The target is barrier-to-autointegration factor, a small DNA-binding protein: MTTSQKHQDFVAEPIGDKSLGTLVGIGDVLGRKLEDKGFDKAYVVLGQFLVLKDLFREWLKDTCGANAKQSRDCYGCLKEWCDAFL

The starting binder is a nanobody: ELQLVESGGGLVQAGGSLTVSCAASGRTDSLLASGWSRQAPGKERELVAGITRNGYANYADTVKGRFTISRDNAKNTLYLQMNSLKPEDTAMYYCAATVRVDGYYIRLYWGQGTQVTVSG

The predicted pose of the binder on its target:
Amino acid sequence: MTTSQKHQDFVAEPIGDKSLGTLVGIGDVLGRKLEDKGFDKAYVVLGQFLVLKDLFREWLKDTCGANAKQSRDCYGCLKEWCDAFL
Amino acid sequence: ELQLVESGGGLVQAGGSLTVSCAASGRTDSLLASGWSRQAPGKERELVAGITRNGYANYADTVKGRFTISRDNAKNTLYLQMNSLKPEDTAMYYCAATVRVDGYYIRLYWGQGTQVTVSG
């Protein structure tokens, strides 16, 4: 029925310099793996999402090891953010 | 401002190869990701391949093993090498890229497209 508070917080405002940890499904472990590969802010990941679209979840799995739930949640918050702000 | 200009399209026989290029100018130092999409007559535009600023590539299932995306950072040019072409690859091919604008906004830019026609 409702999305998580983390999801609602993420989609409520412009992207700015939001940290990776604001992305739904991205915790400390996945965030650190993304940072190791040069993806250190939510806006960098948003840029990937906008280009990759349906390929985004596979990229996330390959890059930081996200499982199905984590990749779906991250995709969902980015998609909703884009629908609201783009 | 980012500008994207595609080139290299043309007519090719089935089984043949073709490389399309996308020259980027303007805000190329703010690029986050780039890629190729295509639109066949009567169909919606679909993603073909994407590449990260660190060089990690992803492909749609329909082109895996046949197409290779790459980027020459010195020339600010994105490439799509297309091998083993099939008539169903016939489409207008569009370059896309995202950039960070003004520190707080992300914008997606598209080129005007280059036509690839596979006969056969």
């Amino acid at each position: 029925m409702t999305t998580s508070q983390k999801h609602q917080d993420f989609v409520a405002e412009p992207i700015g310099d939001k940290s990776l940890g604001t992305l739904v499904g991205i915790g400390d472990v996945l965030g650190r793996k993304l940072e190791d590969k040069g993806f250190d802010k939510a806006y960098v990941v948003l840029g990937q999402f906008l280009v990759l679209k349906d390929l985004f979840r596979e990229w996330l799995k390959d890059t930081c090891g996200a499982n199905a739930k984590q990749s779906r949640d991250c995709y969902g918050c980015l998609k909703e953010w884009c629908d609201a702000f783009l | 401002e980012l500008q994207l200009v595609e080139s290299g399209g043309g007519l090719v026989q089935a089984g043949g190869s073709l490389t399309v290029s996308c020259a980027a100018s303007g805000r190329t130092d703010s690029l986050l990701a780039s890629g190729w999409s295509r639109q066949a007559p009567g169909k919606e535009r679909e993603l073909v391949a994407g590449i990260t600023r660190n060089g990690y590539a992803n492909y749609a299932d329909t082109v895996k093993g046949r197409f290779t995306i790459s980027r020459d950072n010195a020339k600010n040019t994105l490439y799509l090498q297309m091998n083993s072409l099939k008539p169903e690859d016939t489409a207008m091919y569009y370059c896309a890229a995202t950039v960070r604008v003004d520190g707080y906004y992300i914008r997606l830019y598209w080129g005007q497209g280059t036509q690839v026609t596979v006969s056969g």

The site is largely helical, with a nonpolar surface formed by target Tyr43, Leu46, Gly47, Leu50, Val51, Leu52, Leu55 and Trp59. The nanobody's CDR1 rests on target Tyr43, Gly47, Gln48 and Val51, its CDR2 reaches target Phe39 and Trp59, and its CDR3 spans from target Gly16 and Asp17 to Leu50 and Val51. Residues are numbered sequentially along each chain, without an antibody scheme, and all mutations are in the binder. Every structure and binding outcome here comes from computation rather than experiment.

Under Thr52Pro, the first step, predicted affinity for the target holds steady. The CDR2 threonine lies against target Phe39, Gln48 and Trp59. Proline keeps Phe39 and Gln48 but leaves Trp59, while binder Leu47 parts from target Val51. These losses appear to cost little, but the starting design stays.

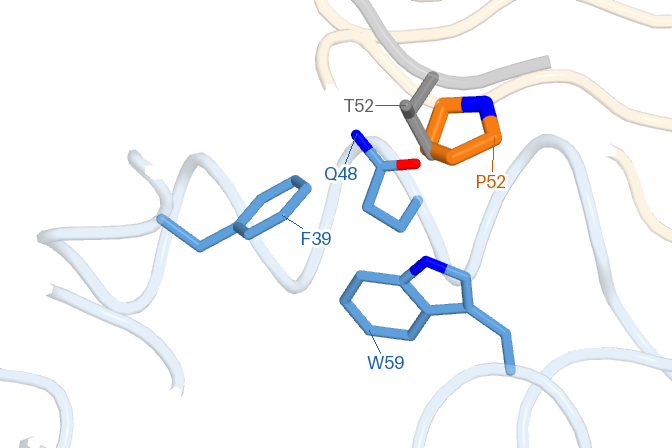
Thr52Pro beside target Phe39, Gln48 and Trp59, with the old side chain in gray, the new one in orange and target residues in blue. Only one of the repeated predictions is pictured each time, with dashes for its possible hydrogen bonds; some don't hold up in repeat predictions, and the text doesn't count them.

Thr52Ser with Gly103Pro is computed to be favorable. Serine retains only target Phe39, and binder Leu47 again loses target Val51. In CDR3, proline grazes target Ile15 as well as the Gly16 that glycine brushed. The contacts do not explain the gain; proline may stiffen the loop, but neither mutation is tested alone. Both are carried forward.

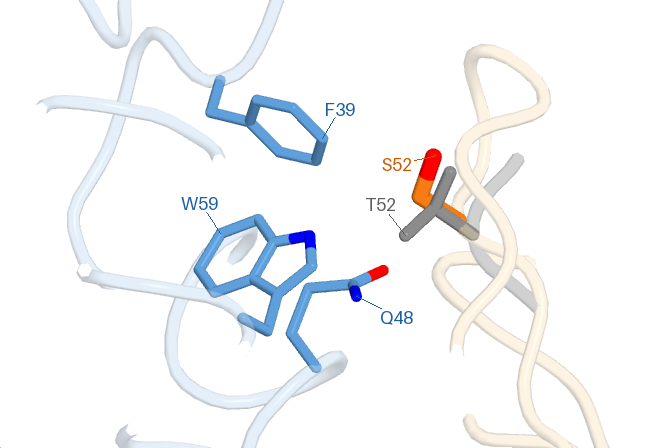
Thr52Ser beside target Phe39, Gln48 and Trp59.

The effect of Gly50Val on affinity: none expected. This CDR2 glycine scarcely reaches target Val51 and Leu52, whereas valine settles against both, and binder Asn58 gains a hydrogen bond to target Trp59. There seems to be room for a modest nonpolar group, but no reward for it, and glycine stays.

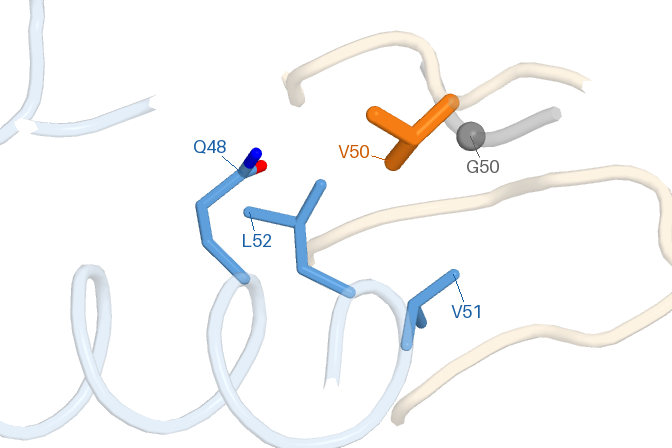
Gly50Val near target Gln48, Val51 and Leu52.

Under Gly35Arg and Ile106Leu, predicted affinity goes down sharply. Beforehand, Gly35 of CDR1 just brushes target Val51, and Ile106 of CDR3 sits on target Tyr43, Leu46 and Leu50. The mutant cannot be placed on the target with confidence. A long, charged arginine plausibly suits this nonpolar surface poorly, though leucine's different branching may contribute.

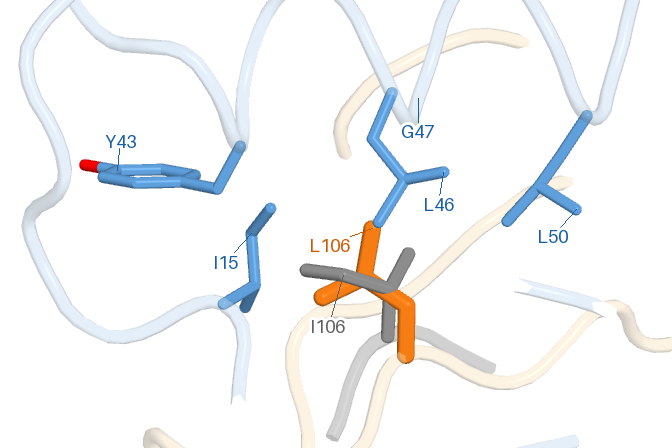
Ile106Leu among target Ile15, Tyr43, Leu46 and Leu50.

Pro103Glu is predicted to be neutral for binding. Proline's faint contact with target Ile15 and Gly16 gives way to a main-chain hydrogen bond with Gly16. That bond does not use the carboxylate, and the result suggests that proline's rigidity is not essential here. The best design so far keeps proline.

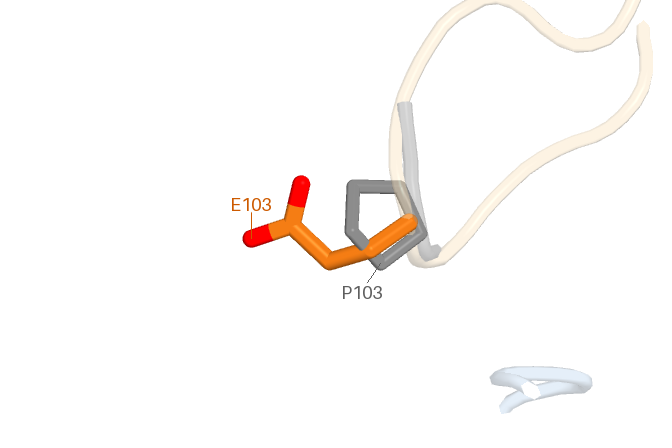
Pro103Glu, with no target residue close enough to be drawn.

The expected effect of Gly35Thr with Ile106Leu is detrimental. No reliable complex emerges to show what becomes of the contacts with target Val51, Tyr43, Leu46 and Leu50. The penalty is milder than when arginine accompanies the same leucine, so threonine seems less disruptive at binder position 35. Leucine's own share remains unknown.

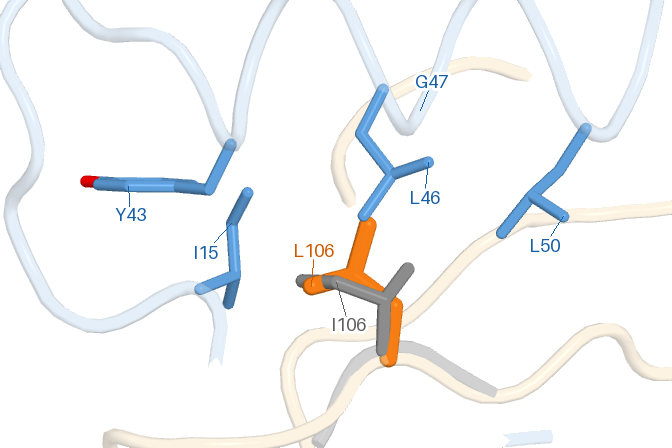
Ile106Leu facing target Tyr43, Leu46, Gly47 and Leu50.

Under Gly50Tyr and Asn58Asp, both in CDR2, modelled affinity falls. The glycine lies close to target Val51 and Leu52 and the asparagine rests on target Trp59, but the mutant's placement is uncertain. A space that accepts valine may be too small for tyrosine, or aspartate may be repelled by nearby target Glu58 and Asp62.

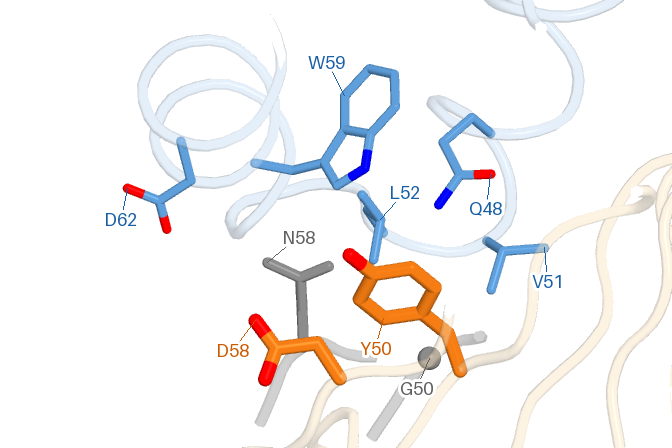
Gly50Tyr and Asn58Asp near target Val51, Leu52, Trp59 and Asp62.

Ile106Val is favorable for predicted binding. Valine meets the same target residues as isoleucine, Tyr43, Leu46 and Leu50, so the contacts alone give no reason. It keeps the branch at the beta carbon while shedding one carbon, which may let CDR3 seat more comfortably on this hydrophobic patch. Valine joins the best design so far.

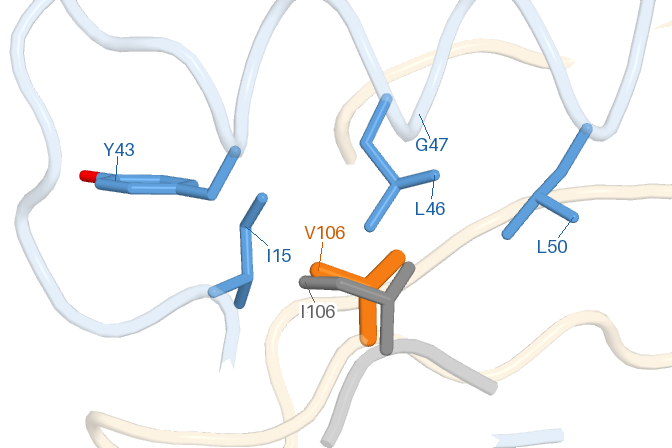
Ile106Val among target Tyr43, Leu46 and Leu50.

The computed effect of Ala33Val on affinity is strongly detrimental. This CDR1 alanine fits against target Gln48 and Val51. Valine holds only Gln48, and its binder neighbour Leu32 loses target Gly47. A larger side chain thus makes less contact, probably because branching so near the backbone props the loop away from the helix.

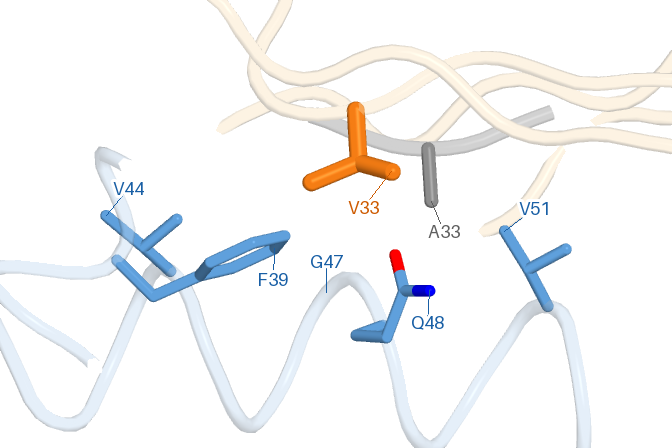
Ala33Val beside target Gly47, Gln48 and Val51.

Under Gly35Thr and Tyr59His, predicted affinity drops. Threonine leans on target Val51, which glycine hardly reached, but binder Ala33 loses that same residue. In CDR2, histidine gives up tyrosine's light touch on target Leu55 and Glu58. A new salt bridge from binder Arg53 to target Asp40 does not compensate. Threonine may displace the alanine, although either mutation could carry the cost.

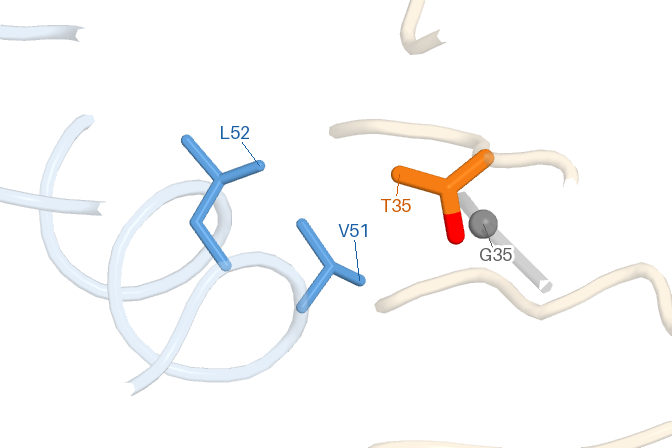
Gly35Thr next to target Val51 and Leu52.

Val106Tyr is modelled as highly unfavorable. Valine nestles against target Tyr43, Leu46 and Leu50, whereas the tyrosine variant has no dependable binding geometry. Together with the advantage of valine over isoleucine, this suggests a tight space that cannot take an aromatic ring.

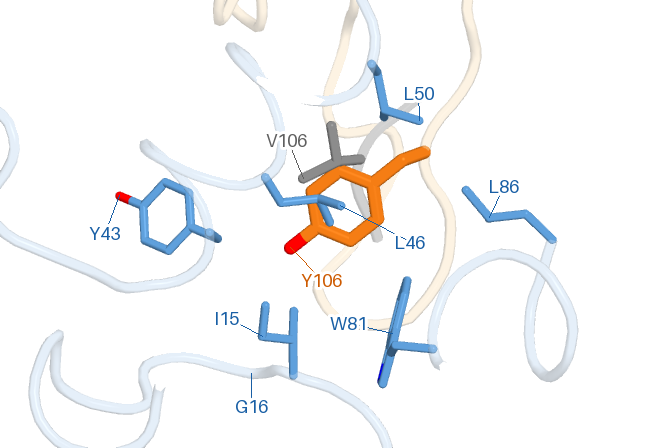
Val106Tyr among target Tyr43, Leu46, Leu50 and Trp81.

The expected effect of Ala33Tyr with Asn58Phe is a loss of affinity. Tyrosine adds target Leu52 to alanine's Gln48 and Val51, and phenylalanine adds target Leu55 and Glu58 to asparagine's Leu52 and Trp59. Binder Leu47 also regains target Val51, and binder Tyr56 hydrogen-bonds to target Thr63. These richer contacts leave the decline unexplained; fitting the rings may introduce strain. Neither is kept.

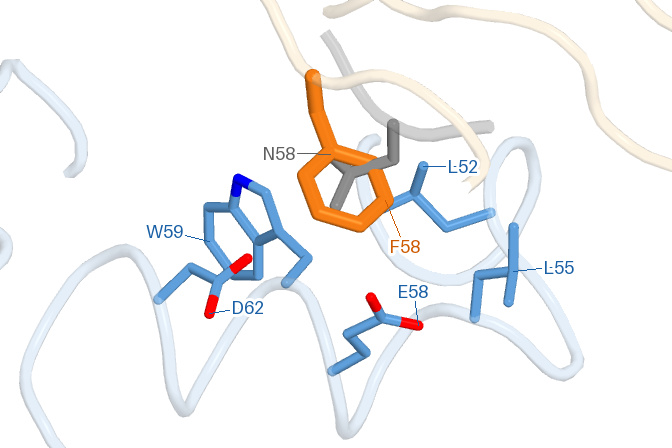
Asn58Phe against target Leu52, Leu55, Glu58 and Trp59.

Under Asn54Glu and Thr98Leu, computed affinity goes down steeply. Both original residues hydrogen-bond to the target backbone, Asn54 of CDR2 at Lys37 and Thr98 of CDR3 at Gly47, and the threonine also touches target Leu50 and Val51. The mutant finds no convincing position. Leucine is bulkier and has no hydroxyl to offer, a likely liability, though the new charge on glutamate may also matter.

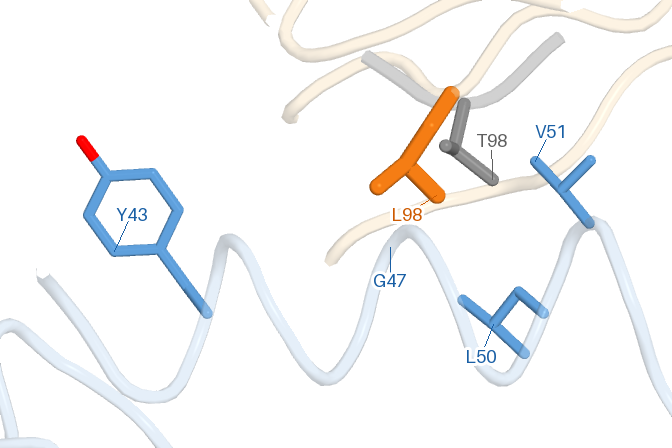
Thr98Leu over target Tyr43, Gly47, Leu50 and Val51.

Ser34Leu with Ser52Leu is predicted to be very unfavorable. Ser34 of CDR1 only skims target Val51, and Ser52 of CDR2 lies against target Phe39. With both enlarged, the modelled complex is too uncertain to read. Leucine's chemistry would seem to match these nonpolar neighbours, so the likelier trouble is lack of room at one position or both. The serines stay.

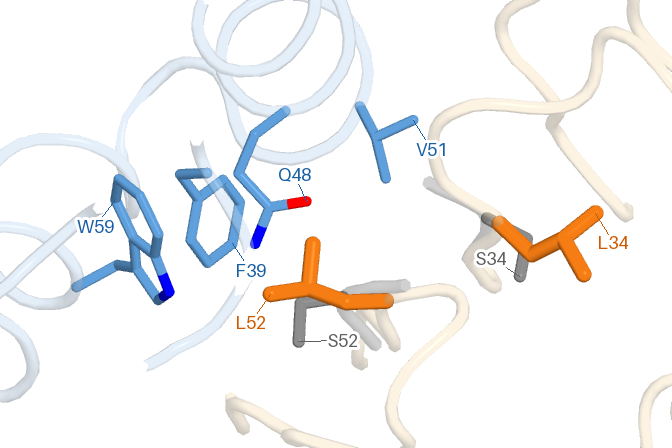
Ser52Leu and Ser34Leu near target Phe39, Gln48, Val51 and Trp59.

The computed effect of Asn58Met with Thr98Ser on affinity is beneficial. Methionine extends asparagine's contacts with target Leu52 and Trp59 to Leu55 and Glu58. Serine releases target Val51 but keeps Leu50 and the hydrogen bond to Gly47, while binder Leu32 gains a backbone hydrogen bond to target Gln48. CDR2 also readjusts: binder Ser52 moves from target Phe39 to Trp59, binder Arg53 takes up Phe39, and binder Asn54 loses its bond to target Lys37. A flexible nonpolar chain and a compact hydroxyl plausibly suit these sites, but their contributions cannot be separated. Both are carried forward.

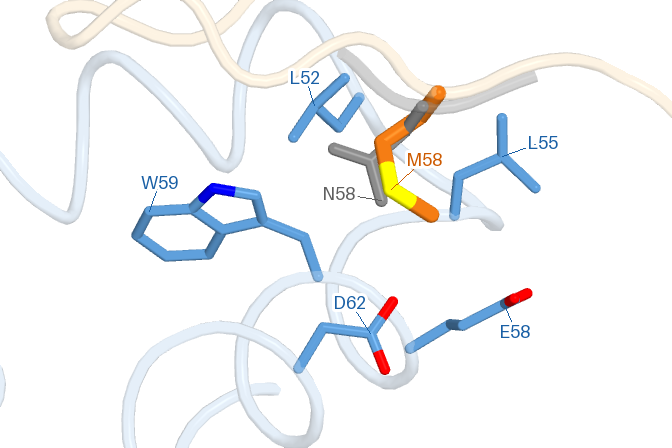
Asn58Met against target Leu52, Leu55, Glu58 and Trp59.

Under Arg53Lys and Pro103Leu, predicted affinity holds steady. Lysine preserves arginine's positive charge, its contact with target Phe39 and its backbone hydrogen bond to target Gln48, and both it and binder Leu32 now reach target Val44. Leucine at 103, like proline, only grazes target Gly16 and Asp17. A conservative exchange and a change at the rim seem to matter little together, and neither is kept.

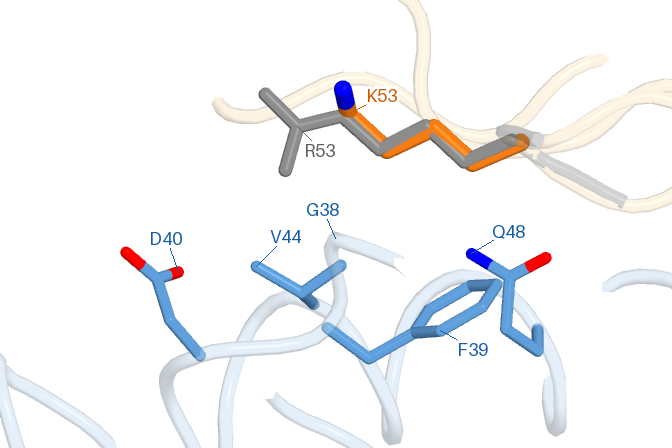
Arg53Lys beside target Phe39, Val44 and Gln48.

The best design overall carries Thr52Ser, Asn58Met, Thr98Ser, Gly103Pro and Ile106Val. It is predicted to bind far better than the starting nanobody, with moderate confidence in the modelled interface. Its sequence is: ELQLVESGGGLVQAGGSLTVSCAASGRTDSLLASGWSRQAPGKERELVAGISRNGYAMYADTVKGRFTISRDNAKNTLYLQMNSLKPEDTAMYYCAASVRVDPYYVRLYWGQGTQVTVSG

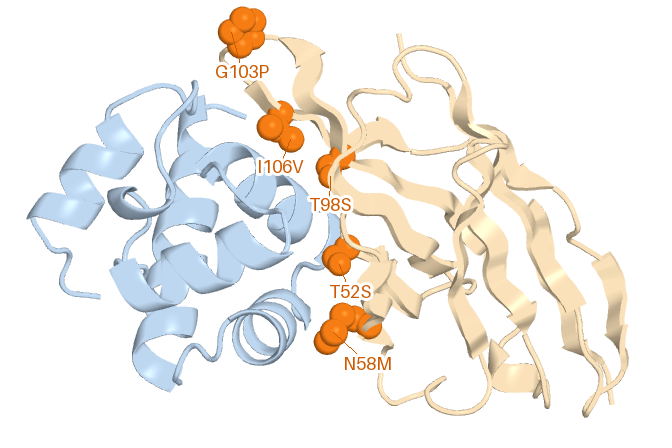
The final complex, with the target in pale blue, the binder in pale orange and the side chains that differ from the start as orange spheres.

For this target, the predictions favor a binder that lays compact side chains along the helix from target Tyr43 to Leu52. Binder Leu32 and Ala33 cover target Tyr43, Gly47, Gln48 and Val51, a small hydroxyl residue at binder position 98 bonds to the backbone of target Gly47, and valine at 106 fits against target Tyr43, Leu46 and Leu50. Longer nonpolar chains find room nearby, with binder Leu47 on target Leu52 and Leu55, and binder Met58 spanning those and Trp59, where binder Ser52 also rests. Around this core, binder Arg100 pairs with target Asp17 and bonds to Tyr43, binder Tyr56 bonds to target Asp62, and binder Tyr105 meets target Trp81 and Phe85, though no mutation tests these three.

The predictions argue most clearly against valine at binder position 33 and tyrosine at 106. Paired mutations also counsel caution with larger residues at 34 and 35, rings at 33 and 50, and leucine at 52 and 98, while position 103 appears tolerant. A close, uncrowded fit seems to count for more than added contacts.